Q: A loop leucine, cradled by a nanobody's CDR3, stands out at this site on high-potential iron-sulfur protein isozyme 1 from Ectothiorhodospira mobilis.

The target is: AEKLEESSAEAKALSYVHDATTSGHDSYQEGQKCINCLLYTDPSQEEWGGCAVFPGKLVNANGWCTAYVARG

The starting nanobody is: QWQLVESGGGLVQAGGSLRLSCTASGFIEDFYIIGWYRQTAGNEREWVALIFRDGTIKYADSVKGRFTISRDNAKNTVYLQMNSLKPEDTAVYYCTALDVDEERDEVYKYWGQGTPVTVSS

Predicted structure:
Amino acid sequence: AEKLEESSAEAKALSYVHDATTSGHDSYQEGQKCINCLLYTDPSQEEWGGCAVFPGKLVNANGWCTAYVARG
Amino acid sequence: QWQLVESGGGLVQAGGSLRLSCTASGFIEDFYIIGWYRQTAGNEREWVALIFRDGTIKYADSVKGRFTISRDNAKNTVYLQMNSLKPEDTAVYYCTALDVDEERDEVYKYWGQGTPVTVSS
């Protein structure tokens, strides 16, 4: 599977970044990242993994977007 | 079982309009995300318009200003009004719903069968 590009239309519209700590989005909260997002499909994938919002693409485990939902 | 059924696709000339519909077998306001993805040949499905549970609407930059997503909760139906269509909008359009249960850490994703849209130049 190909890595999601930050410059893609779908990634930009959800403010996706490969490194959550570089996010300037008002909704970002420290500590949030793809690997602890409920939508990250396999948390054992510590570098790049699948995300339910971006089928067939890999997101960075340390990334973030506005669709973030914390695992309980 | 949840089911999503799309309709409204077809052939249209560039500059034209189409309205897609997607009817769900259950309540659509409970989904974390409901909306539309599209797929061109040889590529992955990409979202184009989404409604989040909190009412937030997002559009991919390539369709912003031309496409409008809306819903009628009483009919369990979501719509995609597509205006000013371009040949690059040619794709199979899929209705998609994503349900989350944060207390149980459960995620369910549903796809329709797709409705083809062809925009001729």
């Amino acid at each position: 599977a190909e890595k999601l590009e930050e410059s893609s239309a779908e990634a930009k519209a959800l403010s996706y970044v490969h490194d959550a700590t570089t996010s300037g989005h008002d909704s970002y909260q420290e500590g949030q990242k793809c690997i602890n997002c409920l939508l990250y499909t396999d948390p054992s994938q510590e570098e790049w993994g699948g995300c339910a919002v971006f089928p067939g693409k890999l997101v960075n485990a340390n990334g973030w977007c506005t669709a973030y939902v914390a695992r309980g | 079982q949840w089911q999503l059924v799309e309709s409204g696709g077809g052939l249209v000339q560039a500059g034209g309009s189409l309205r897609l519909s997607c009817t769900a077998s259950g309540f659509i306001e409970d989904f974390y995300i409901i909306g539309w993805y599209r797929q061109t040949a040889g590529n992955e499905r990409e979202w184009v318009a989404l409604i989040f549970r909190d009412g937030t609407i997002k559009y991919a930059d390539s369709v912003k200003g031309r496409f409008t997503i809306s819903r009628d909760n009483a009919k369990n139906t979501v719509y995609l009004q597509m205006n000013s269509l371009k040949p690059e909008d040619t794709a199979v359009y899929y209705c998609t719903a994503l349900d989350v249960d944060e207390e149980r850490d459960e995620v369910y994703k549903y796809w329709g069968q797709g409705t083809p849209v062809t925009v001729s130049s």

How do they meet?

A: Every structure and binding outcome here is computed rather than measured. Numbering is sequential along each chain, and residues are the binder's unless marked as the target's.

In CDR3, V100, D105 and V107 surround that leucine, target L38. W47, F52 and K58 lie against target L14 on a helix, while Y32 and Y37 hydrogen-bond to the backbone of target A67 and V53, respectively.

Q: Does F52L+L98S+D105I improve complementarity at the interface?

A: No, predicted binding worsens sharply. Beforehand, F52 covers target L14 and A67, L98 meets target L39, and D105 hydrogen-bonds to the backbone of target G72. The mutant cannot be placed reliably, perhaps because it gives up both nonpolar surface and that bond. The start remains the running best.

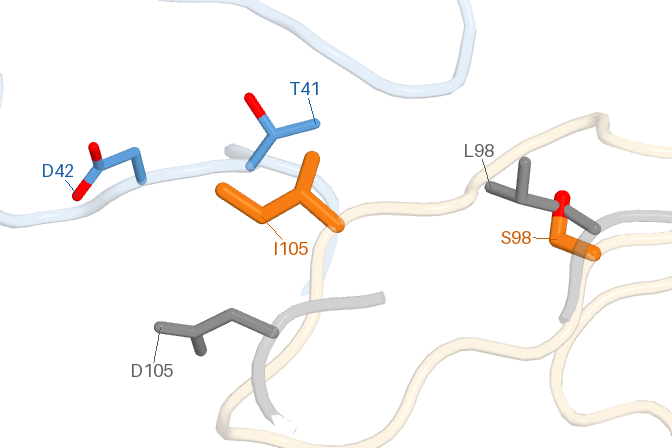
D105I+L98S near target T41 and D42, with the old binder overlaid on the new pose, old side chains gray, new ones orange and target residues blue. Each close-up shows one of several predicted models, with close polar atoms joined by dashes; only those that persist from model to model count as bonds in the text.

Q: If the E102R+D105N mutant were made, would it lose grip?

A: No, its predicted grip tightens slightly, making it the running best. R102 still rests on target V69 and adds a hydrogen bond to the backbone of target A70, plausibly because arginine can donate one. Neutral N105 keeps the aspartate's contacts.

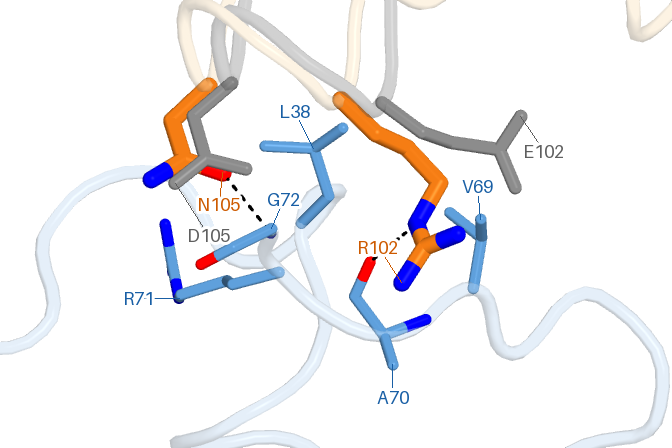
E102R+D105N beside target L38, V69, A70, R71 and G72.

Q: If we swap in V100I+R102E+N105R+K109T, does the binder hold on any differently?

A: Not really; the predicted hold is about the same, so the running best stands. The larger I100 reaches target V69 as well as target L38, but positions 102, 105 and 109 lose their hydrogen bonds to the target backbone. Gains and losses may cancel.

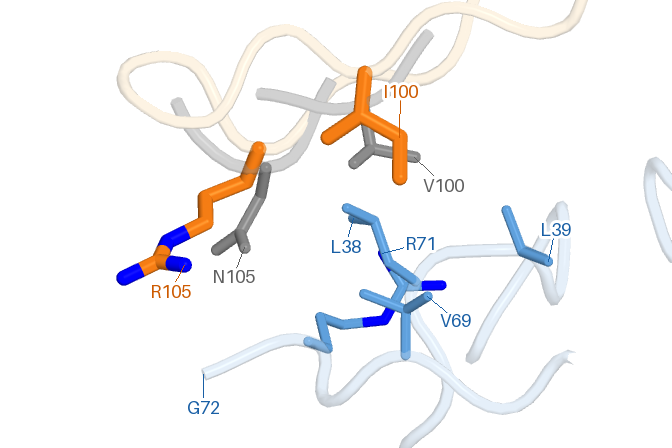
V100I+N105R beside target L38, V69, R71 and G72.

Q: Does R102Y+N105G+K109E improve the fit?

A: No, predicted binding is far worse, with no dependable pose. The replaced side chains bond to the backbone of target A70, G72 and A52, respectively. Losing those bonds may matter, though no single substitution can be blamed.

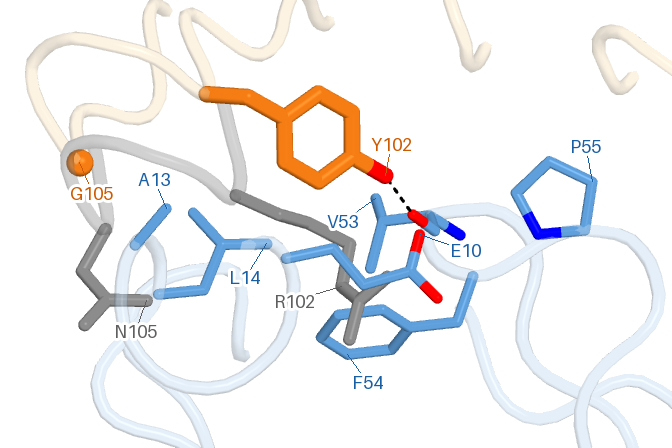
R102Y+N105G near target E10, L14, V53 and F54, with the old binder overlaid on the new pose.

Q: Would R102Y+N105G+V107P+K109E loosen the grip?

A: Yes, the modelled grip is far looser than the running best's, and the pose is again uncertain. V107 normally touches target L38 and L39. Proline there restricts the backbone, but the other substitutions already fare badly without it.

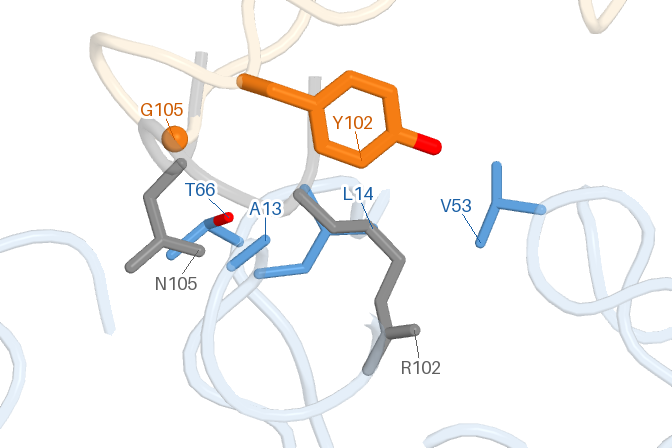
R102Y+N105G near target A13, L14, V53 and T66, with the old binder overlaid on the new pose.

Q: With D30H+F31I+L98I+N105R, does the binder hold on differently?

A: Yes, it is predicted to hold on better, and becomes the running best. L98 touches target L39 and A52, whereas I98 meets target A52 and V53, a nonpolar patch its branching may suit. R105 keeps the bond to target G72 but no longer nestles against target L38 and R71. Positions 30 and 31 make no lasting target contact before or after. The credit belongs to the set.

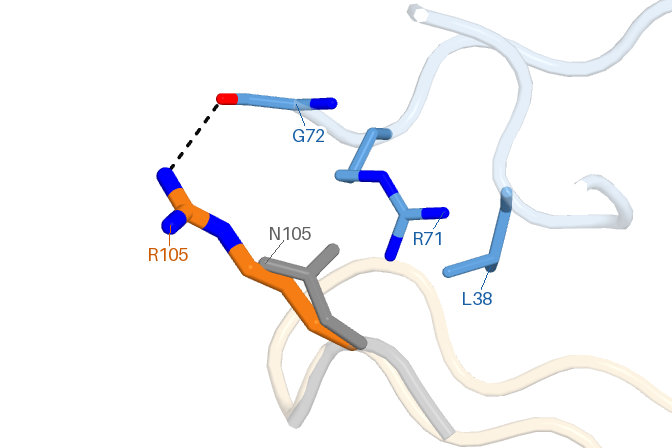
N105R beside target L38, R71 and G72.

Q: Does Y32R+F52V+Y59L+E106V improve complementarity?

A: No, predicted binding worsens greatly and the pose changes. Y32's bonds to the backbone of target A67 and Y68 vanish, with R32 lying against target L38. V52 leaves target L14 and A67 for target V69, L59 loses a faint contact, and V106 engages target L39 and T41. The rings at 32 and 52 may help set the orientation.

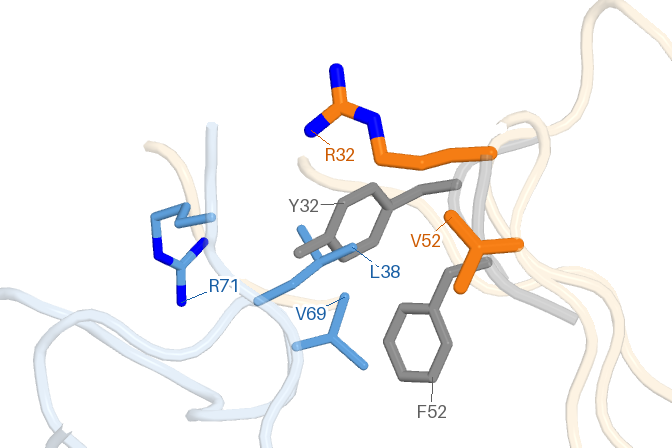
Y32R+F52V near target L38, V69 and R71, with the old binder overlaid on the new pose.

Q: If K58L+V107W were made, would it lose grip?

A: Yes, its expected grip loosens drastically, leaving no trustworthy pose. K58's long side chain lies along target L14, and V107 fits against target L38 and L39. Leucine may lack the reach, or tryptophan may be too bulky.

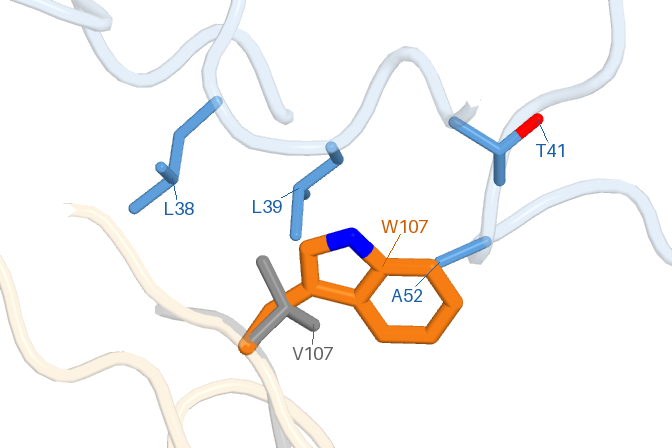
V107W beside target L38, L39, T41 and A52.

Q: Does swapping in K58L+V100M change the hold?

A: Yes, the predicted hold is much weaker, again without a reliable pose. The original residues touch target L14 and L38, respectively. Sharing K58L with the previous mutant casts suspicion on it, but neither mutant isolates it.

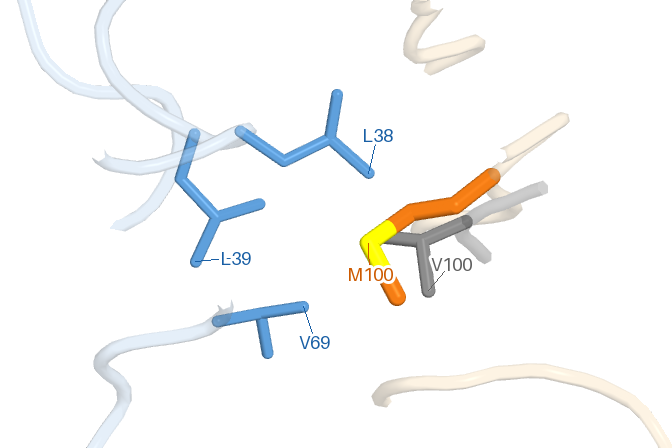
V100M beside target L38, L39 and V69.

Q: Does F52I+R102M+R105Y+V107F make a better fit?

A: No, computed binding worsens and the binder sits differently. I52 moves to target L39, A52 and V53, while M102, Y105 and F107 land on the target helix. The arginines' bonds to target A70 and G72 disappear, and the new packing apparently does not compensate.

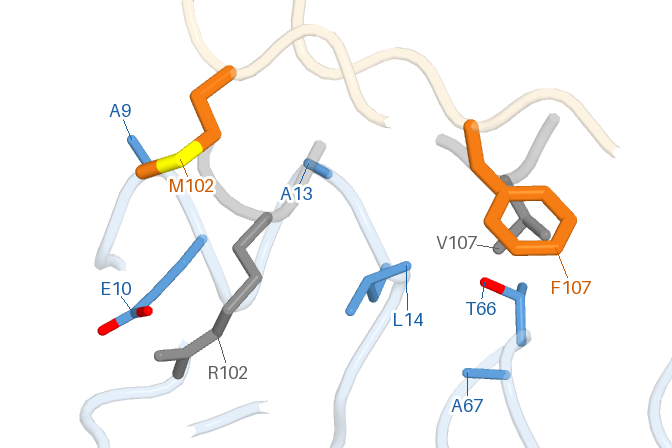
R102M+V107F near target A9, E10, L14 and T66, with the old binder overlaid on the new pose.

Q: Would the I31V+I34T+R102K+K109S mutant lose grip?

A: Yes, its predicted grip loosens. K102 still touches target V69 but drops the bond to target A70, and short S109 only grazes target A52 instead of bonding to it. D61's salt bridge to target K12 also goes, as do I98's contact with target A52 and R105's bond to target G72. Positions 31 and 34 stay off the interface.

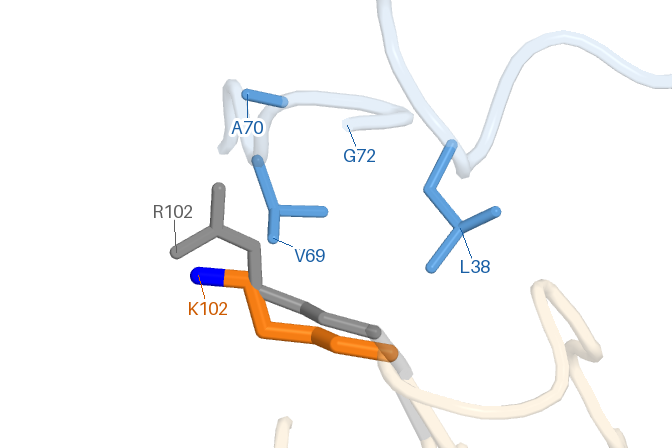
R102K beside target L38, V69, A70 and G72.

Q: If we swap in V100I+R102E+K109T, is the hold any different?

A: Yes, it is modelled to hold on better, and becomes the running best. I100 spans target L38 and V69, and E102 stays against target V69. The added nonpolar contact may outweigh the lost bonds to target A70 and A52. These substitutions make little difference in the earlier mutant lacking D30H+F31I+L98I, so context seems to matter.

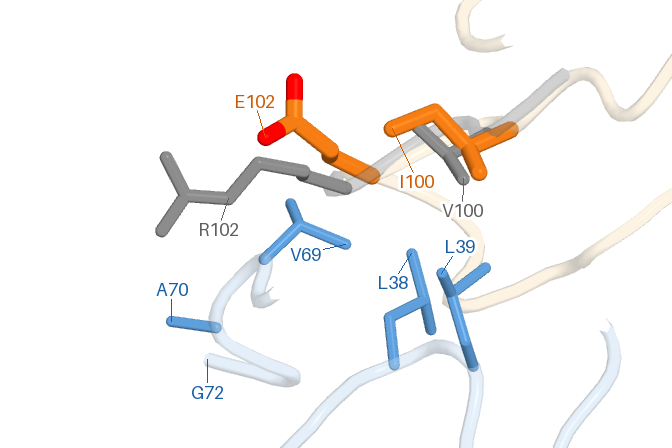
V100I+R102E beside target L38, L39, V69 and A70.

Q: Does F52L+I100M improve complementarity?

A: No, predicted binding is far worse. L52 keeps target A67 but loses target L14, and M100 trades target V69 for target R71. Y32 also loses its backbone bonds and its contact with target V69. Both substitutions are nonpolar, which suggests that shape matters here.

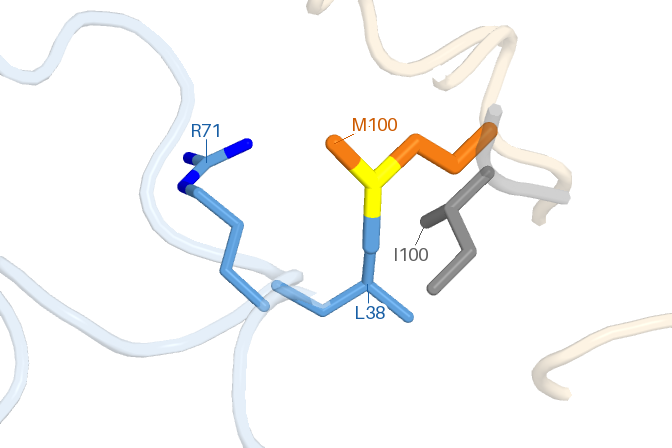
I100M near target L38 and R71, with the old binder overlaid on the new pose.

Q: Would F52W+R105N+E106F lose grip?

A: Yes, the computed grip loosens. W52 keeps the phenylalanine's partners, and position 106 still only brushes target L38. N105 restores packing and the bond to target G72, which R105 only skims in the running best. Those contacts do not explain the decline, but Y32's lost bonds to target A67 and Y68 might.

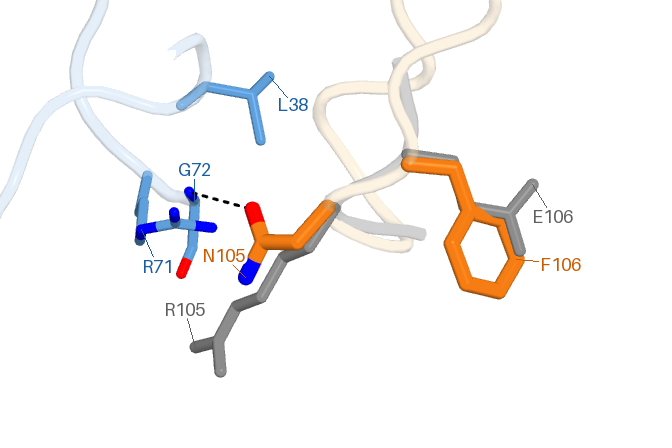
R105N+E106F beside target L38, R71 and G72.

Q: Which design comes out best overall?

A: The one carrying D30H+F31I+L98I+V100I+D105R+K109T, with position 102 back at glutamate. It is predicted to bind far better than the start, through a confidently modelled interface.

Its sequence is: QWQLVESGGGLVQAGGSLRLSCTASGFIEHIYIIGWYRQTAGNEREWVALIFRDGTIKYADSVKGRFTISRDNAKNTVYLQMNSLKPEDTAVYYCTAIDIDEERREVYTYWGQGTPVTVSS

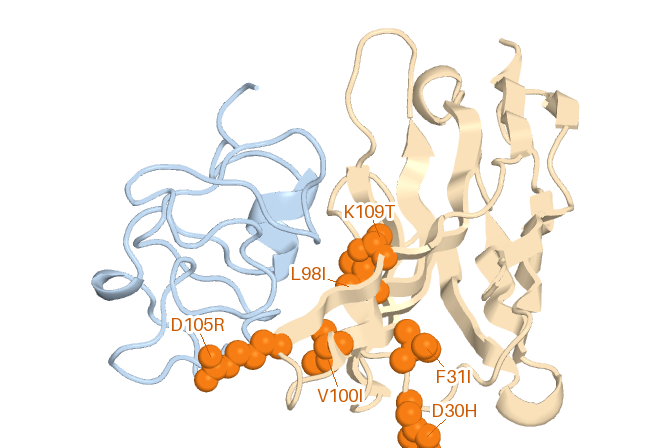
The final complex, with the target pale blue, the binder pale orange and side chains that differ from the start as orange spheres.

Q: What does this target want from a binder?

A: The predictions favor compact, branched nonpolar side chains in CDR3: I98 against target A52 and V53, I100 across target L38 and V69, and V107 on target L38 and L39. On the target helix, they favor keeping aromatic W47 and F52 and long K58 around target L14, with acidic D61 paired to target K12. Y32 and Y37 supply hydrogen bonds to the target backbone, and W111 covers target P55. Positions 102, 105 and 109 accept some polar alternatives, depending on context.

They disfavor mutants that replace F52 or K58, disturb Y32's bonds, or put methionine at 100 or an aromatic ring at 107, although each of those warnings comes from substitutions made in combination.